The binder, an antibody Fv, covered a surface of strands, two loops and adjoining helical residues on a nucleotide modification associated domain-containing protein from Actinomycetes. Aromatic side chains lay among charged and polar ones across this site.

Target sequence: MNTEMLAEMTRPTTEKALKKATRFQGNMMPVGEWIIATRWAWNFEREAMGYQAFCYRYTTAERGETASIRLAISSTEDHEDFTSQAEAGAWAMGMILAD

Starting Fv: VH: QVQLVQSGAEVKKPGASVKVSCKASGYTYTRYFMNWVRQAPRQGLEWMGMILFSTGKARYAQKFKDRVTMTRDTSTSTVYMELSSLRSEDTAVYYCARALSIDSPEILQYWGQGTLVTVSS VL: DIVMTQTPLSLSVTPGQPASISCRSSESAVNRNGNNNLYWYLHKPGQPPQLLIYLASNRESGVPDRFSGSGSGTDFTLKISRVEAEDVGVYYCMQYKPGTFTFGGGTKVEIK

Predicted starting complex, target first:
Amino acid sequence: MNTEMLAEMTRPTTEKALKKATRFQGNMMPVGEWIIATRWAWNFEREAMGYQAFCYRYTTAERGETASIRLAISSTEDHEDFTSQAEAGAWAMGMILAD
Amino acid sequence: QVQLVQSGAEVKKPGASVKVSCKASGYTYTRYFMNWVRQAPRQGLEWMGMILFSTGKARYAQKFKDRVTMTRDTSTSTVYMELSSLRSEDTAVYYCARALSIDSPEILQYWGQGTLVTVSS
Amino acid sequence: DIVMTQTPLSLSVTPGQPASISCRSSESAVNRNGNNNLYWYLHKPGQPPQLLIYLASNRESGVPDRFSGSGSGTDFTLKISRVEAEDVGVYYCMQYKPGTFTFGGGTKVEIK
Repeated sequence: MNTEMLAEMTRPTTEKALKKATRFQGNMMPVGEWIIATRWAWNFEREAMGYQAFCYRYTTAERGETASIRLAISSTEDHEDFTSQAEAGAWAMGMILAD
Repeated sequence: QVQLVQSGAEVKKPGASVKVSCKASGYTYTRYFMNWVRQAPRQGLEWMGMILFSTGKARYAQKFKDRVTMTRDTSTSTVYMELSSLRSEDTAVYYCARALSIDSPEILQYWGQGTLVTVSS
Repeated sequence: DIVMTQTPLSLSVTPGQPASISCRSSESAVNRNGNNNLYWYLHKPGQPPQLLIYLASNRESGVPDRFSGSGSGTDFTLKISRVEAEDVGVYYCMQYKPGTFTFGGGTKVEIK
């Protein structure tokens, strides 16, 4: 198994690599099979700035395909925006633990 | 695999309205933004507004907000843009453009084929 | 309202030569997260627009590496290191402000 095949089988784990893979503008941290993402951003539904939280999941990499990360949980439609980055992160952690 | 297919060309008289459709396929998520962008002959691209498909809430560019309405039909995965009180300068190709994801609303990744609307007397 | 100014309005380029397109904004594109919300699109004849560059300098998947974006704040540049026939079309910069998209006026690129 050559180095290129091993790289295709591995998945991004650093914040820089996660931001590149997702194009997310904020903080990202992997937690097991999940990635917790938080940011301060404009909320379309509320028409106001607020802290938001997202949970991504890794998908299985297939031969010849880029490993992907899919958004699975978003706070922006179903929850009030948070008052801090930490509150947003705690909410996201709670969501992945309940899954 | 996202595909956006728009309704066919339309010819309208000044003062009329036009309703252009954009049907999304190849995908099951409802949490996405659909945008409308037009290009008049010999003009640049012009953003008209956006709609969040899951809730139907829309936001319009200031230039169009008194004349444009965006709606969606969840049963057919279709978004509509209606432009009223048409003028000759509304002659343009109208594109739907889907943002990459709800968390990246700023990236217009997927585009429909365009719909020519001609407004002439 | 944001004004996006592109220069030049048109370019006629000998195949294999470089091209450079400037985009200037009346408002900084830097968002609170430190990213430049500036994008480049190519509108080829007979096709819908396509995304080339996101967040000022990142190439979209499938875009050749002869395309590069640079700049920050209010001044941005798209460079094509060696123009090819398939690069013909109109190039647009676009700035995102929350809930609003603003396109530049476009730069037409033709082959001599």

All structures and effects on binding were predicted computationally, and none was measured. Binder residues are marked HC (heavy chain) or LC (light chain), and unmarked residues belong to the target. Numbering is sequential along each chain. Each design was compared with the reference, the best design up to that point.

The first design carried LC E60Q in CDR-L2, where the glutamate formed a salt bridge with target R23. The mutation was computed to be neutral. Glutamine hydrogen-bonded to the same arginine, suggesting that an uncharged polar partner sufficed.

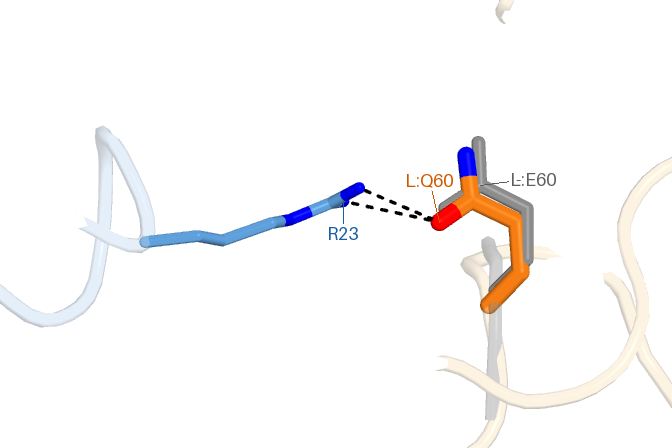
LC E60Q is shown beside R23, with the old side chain in gray, the new one in orange and the target in blue. These views use one predicted model apiece and draw its polar contacts as dashes; the description keeps to bonds found in a majority of the models.

HC I102N replaced a CDR-H3 isoleucine that rested against E77. Predicted stability was essentially unchanged. Asparagine hydrogen-bonded to T76 and, through its backbone, to R39, while HC R31 reached the T76 backbone. These polar contacts may only have compensated for the lost packing.

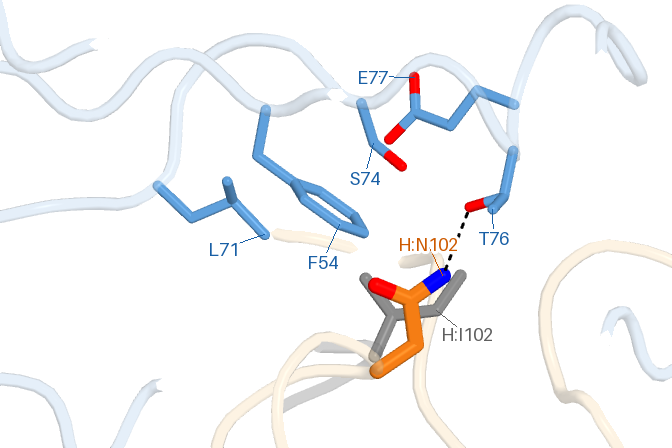
HC I102N is shown with target F54, L71, S74, T76 and E77.

In CDR-H2, HC S54Y altered a serine that hydrogen-bonded to E77. This was predicted neither to stabilize nor to destabilize the complex. Tyrosine made no consistent contact with the target, so the serine's bond appeared dispensable.

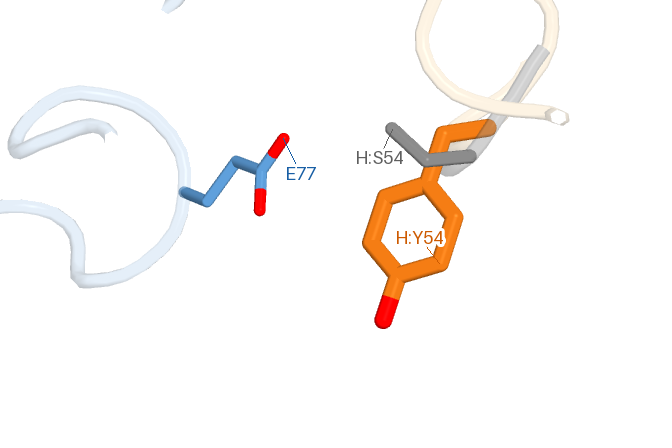
HC S54Y is shown near target E77.

HC K57N/A58L changed adjacent CDR-H2 residues. The lysine lay against F44 and E45, hydrogen-bonded to the E45 backbone and formed a salt bridge with E47, whereas the alanine only grazed F44. The pair had no appreciable computed effect. Both new residues made only marginal contact with F44, and the contacts did not explain why losing the lysine was tolerated.

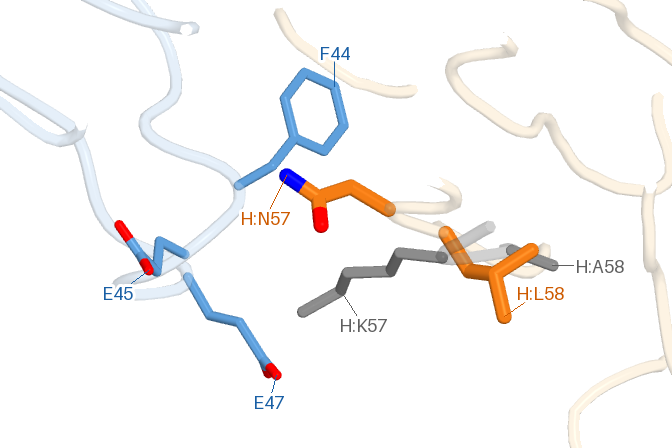
HC K57N/A58L is shown with target F44, E45 and E47.

The next design, HC L52I/LC N37D, altered a CDR-H2 leucine packed against F44 and a CDR-L1 asparagine hydrogen-bonded to Q25. It was predicted to be about as stable as the reference. Aspartate kept the bond to Q25, but isoleucine merely brushed F44 and E45. F44 lost contact with HC K57 and HC R59 and met HC P105 instead, perhaps because the β-branched side chain rearranged the packing around the ring.

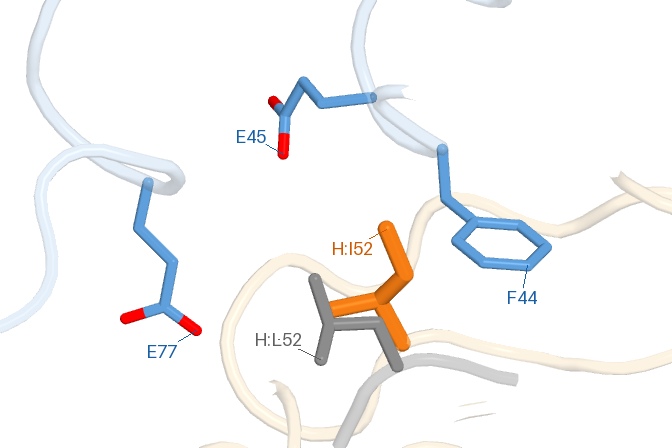
HC L52I is shown with target F44, E45 and E77.

HC K57R revisited the lysine that engaged F44, E45 and E47. The exchange was computed to make little difference. Arginine preserved those contacts and added a salt bridge to E45. Taken with the asparagine variant, this suggested that charge pairing here contributed little.

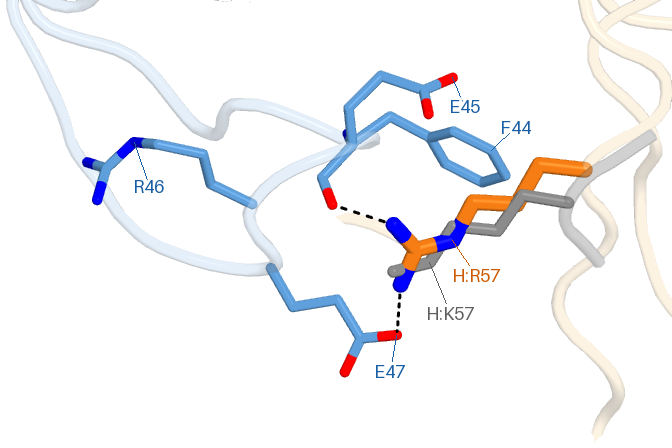
HC K57R is shown with target F44, E45, R46 and E47.

HC A58E placed an acid where alanine had skimmed F44. The predicted effect was negligible. Glutamate remained equally peripheral, which probably accounted for the tolerance, although HC D103 lost its contact with F24.

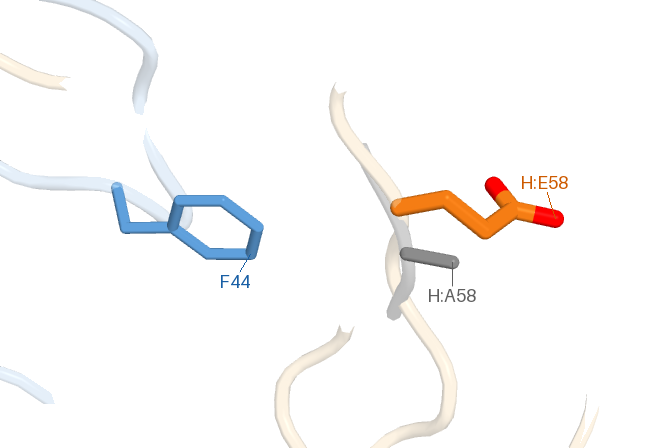
HC A58E is shown beside target F44.

LC N37D, at the asparagine bonded to Q25, was then made alone. It was predicted to stabilize the complex and was carried forward in the reference. Aspartate retained the bond, and HC S104 gained one to the R23 backbone, while contacts of HC D103 with L71 and LC N33 with the Q25 backbone were lost. A carboxylate may accept a hydrogen bond from the glutamine amide more strongly than asparagine does. By inference, HC L52I had offset this benefit in the earlier pair.

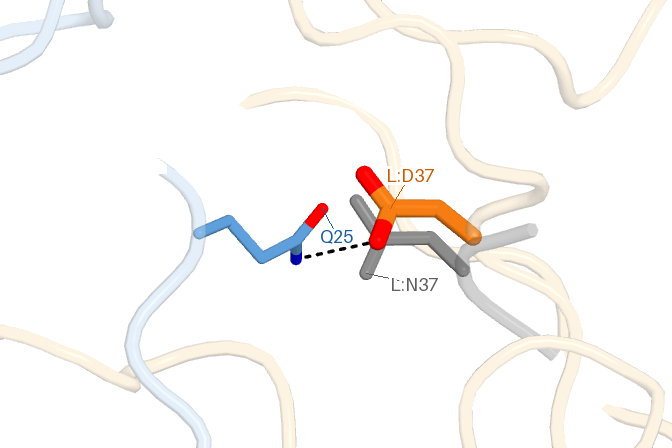
LC N37D is shown beside target Q25.

HC I102Y/LC P98E changed the isoleucine lying against E77 and a CDR-L3 proline lying against W42. The combination was computed to be strongly favorable, and both mutations entered the reference. Tyrosine packed against L71 and E77 and hydrogen-bonded to T76, while glutamate maintained contact with W42. HC D103 regained L71, and LC N33 bonded to the W40 backbone, although some packing against E45 and F24 was lost. Tyrosine plausibly combined the packing of isoleucine with the hydrogen bonding of asparagine, but neither mutation was tested alone, so the credit could not be assigned.

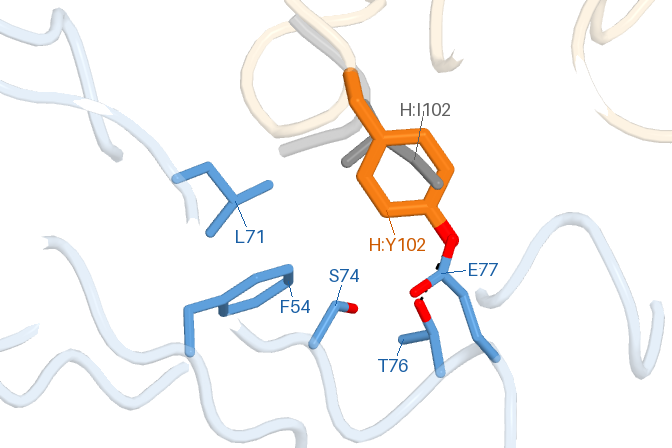
HC I102Y is shown with target F54, L71, S74, T76 and E77.

HC R31V removed a CDR-H1 arginine that formed a salt bridge with E77, bonded to the L71 backbone and packed against both residues. The mutation was predicted to destabilize the complex and was not kept. Valine scarcely reached E77, presumably lacking both the length and the charge for this acidic patch.

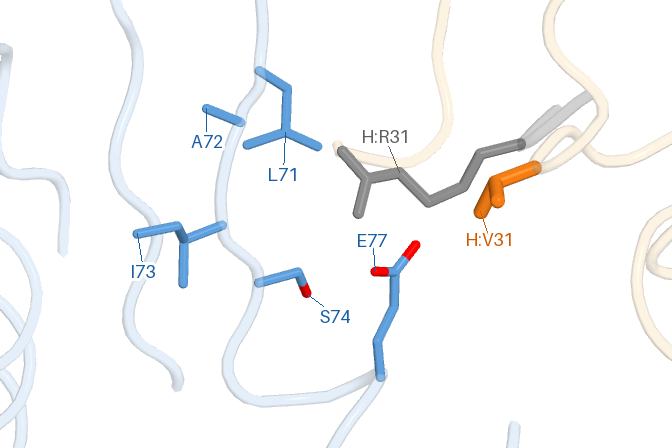
HC R31V is shown with target L71, A72, I73, S74 and E77.

HC A58Q returned to the alanine at the edge of F44. Computed stability stayed level with the reference. Glutamine also only grazed the ring, and neighboring HC K57 traded its bond to the E45 backbone for packing against E45 and E47, apparently an even exchange.

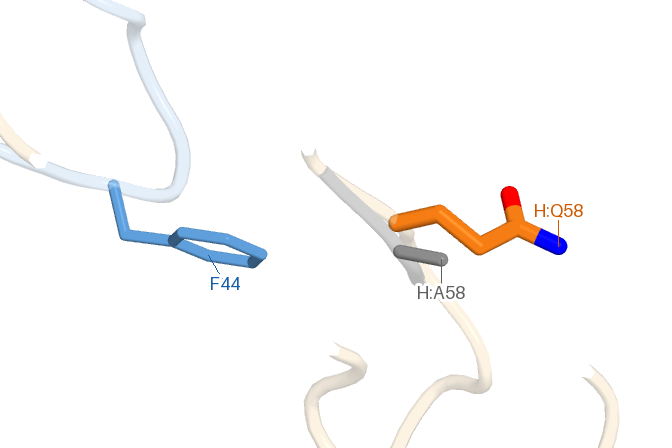
HC A58Q is shown beside target F44.

HC R31G/LC D37I replaced both the arginine that engaged L71 and E77 and the aspartate bonded to Q25. This design was computed to be unfavorable. Glycine had no lasting target contact, and isoleucine touched Q25 without a hydrogen bond. Despite new contacts elsewhere, HC Y102 lost L71 and HC S104 lost its bonds to the target backbone. Earlier single mutations suggested that either change could have contributed.

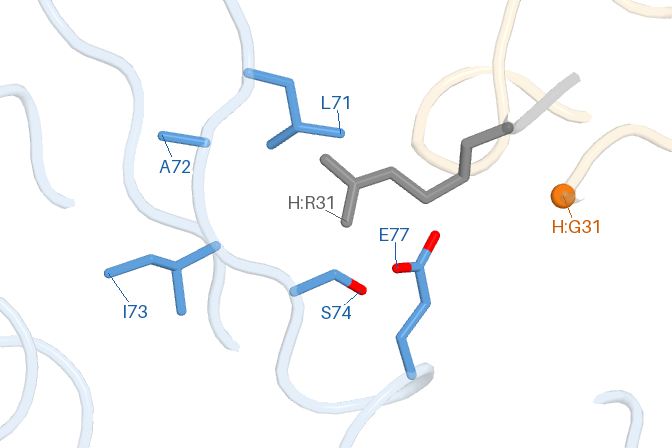
HC R31G is shown with target L71, A72, I73, S74 and E77.

With HC A58V, a branched hydrophobic residue replaced the alanine bordering F44. No clear change in stability was predicted. Valine stayed at the margin, and HC K57 rearranged its contacts as it had beside glutamine, consistent with a position that mattered little to the interface.

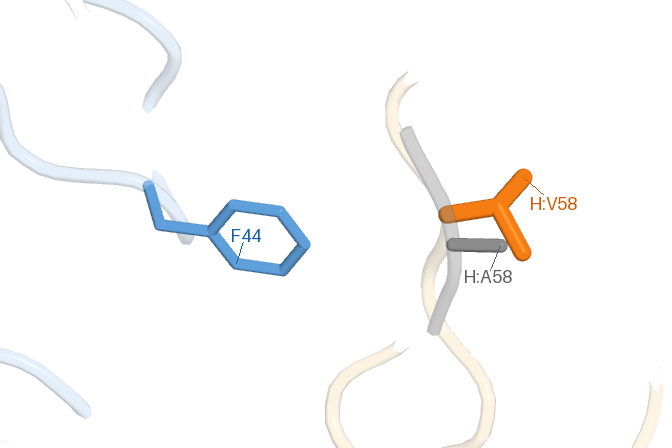
HC A58V is shown beside target F44.

HC S104G removed a CDR-H3 serine that hydrogen-bonded to the backbone of T22 and R23. It was predicted to destabilize the complex severely. Glycine only brushed R39, HC D103 lost its packing against Y56 and L71, and LC N35 lost its bond to Q25. These wider losses suggested that, without a side chain here, CDR-H3 was more flexible and less well seated.

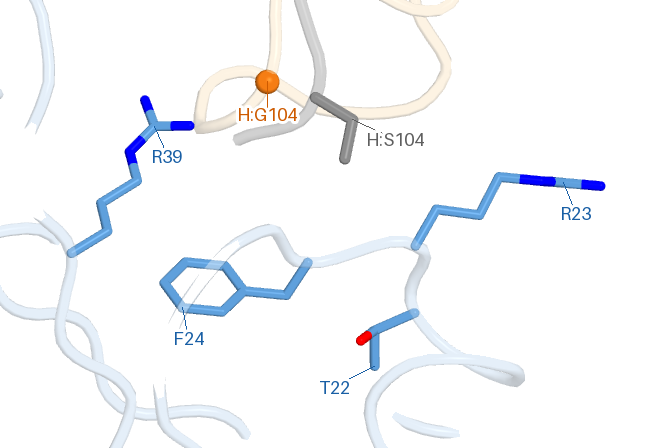
HC S104G is shown with target T22, R23, F24 and R39.

In CDR-L3, LC G99F added an aromatic ring where glycine had lightly touched W42. The computed effect was unfavorable, and the reference was retained. Phenylalanine packed against A41 and W42, and CDR-H3 gained contacts, but HC L52 lost F44 and HC K57 lost its polar links to E45 and E47. The added bulk may have shifted CDR-H2 away from the target.

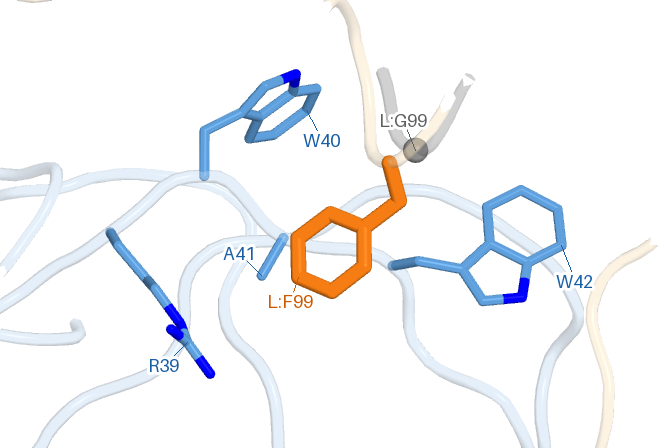
LC G99F is shown with target R39, W40, A41 and W42.

HC S104V substituted valine for the serine bonded to the T22 and R23 backbone. This mutation was predicted to stabilize the complex and was kept. Valine packed against R23 without those bonds, while HC K57 gained packing against E47 and LC E98 against M49. Alongside the glycine result, this implied that filling the space and restraining the loop mattered more than the hydroxyl.

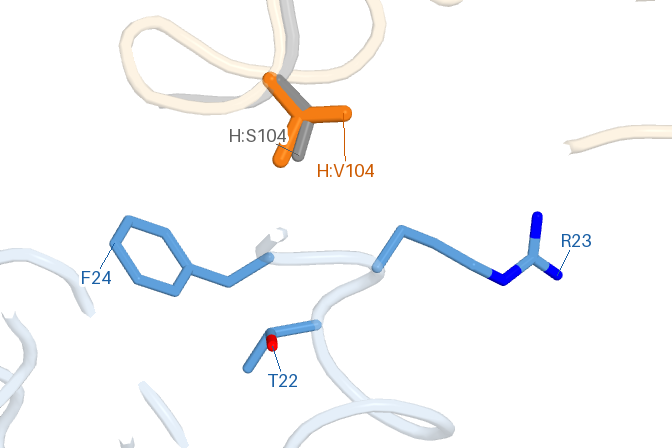
HC S104V is shown with target T22, R23 and F24.

The best design overall combined HC I102Y/S104V with LC N37D/P98E and was predicted to form a far more stable complex than the starting Fv, with a confidently modeled interface.

Final Fv: VH: QVQLVQSGAEVKKPGASVKVSCKASGYTYTRYFMNWVRQAPRQGLEWMGMILFSTGKARYAQKFKDRVTMTRDTSTSTVYMELSSLRSEDTAVYYCARALSYDVPEILQYWGQGTLVTVSS VL: DIVMTQTPLSLSVTPGQPASISCRSSESAVNRNGNNDLYWYLHKPGQPPQLLIYLASNRESGVPDRFSGSGSGTDFTLKISRVEAEDVGVYYCMQYKEGTFTFGGGTKVEIK

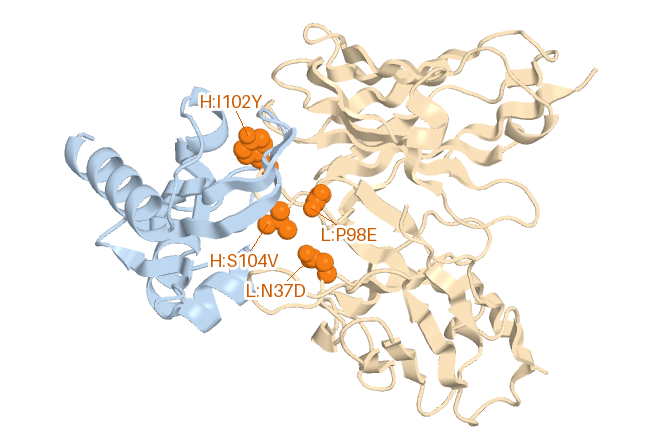
The whole final complex is shown with the target in pale blue, the binder in pale orange and the side chains that differ from the start as orange spheres.

Overall, the predictions favored a well-seated CDR-H3, with a small branched side chain at HC 104 against R23 and HC D103 against F54, Y56 and L71. They favored tyrosine at HC 102, spanning L71, T76 and E77, together with glutamate at LC 98 beside W42, although these were assessed only as a pair. Target E77 was best served by a long cationic residue at HC 31, and Q25 by aspartate at LC 37 among the CDR-L1 asparagines. F44 lay against the hydrophobic HC F33, HC M50 and HC L52, with leucine apparently preferred to isoleucine at the last position. HC 54, HC 57, HC 58 and LC 60 tolerated the substitutions tried. The predictions argued against shortening HC R31, placing a bulky ring at LC 99 and, above all, introducing glycine at HC 104.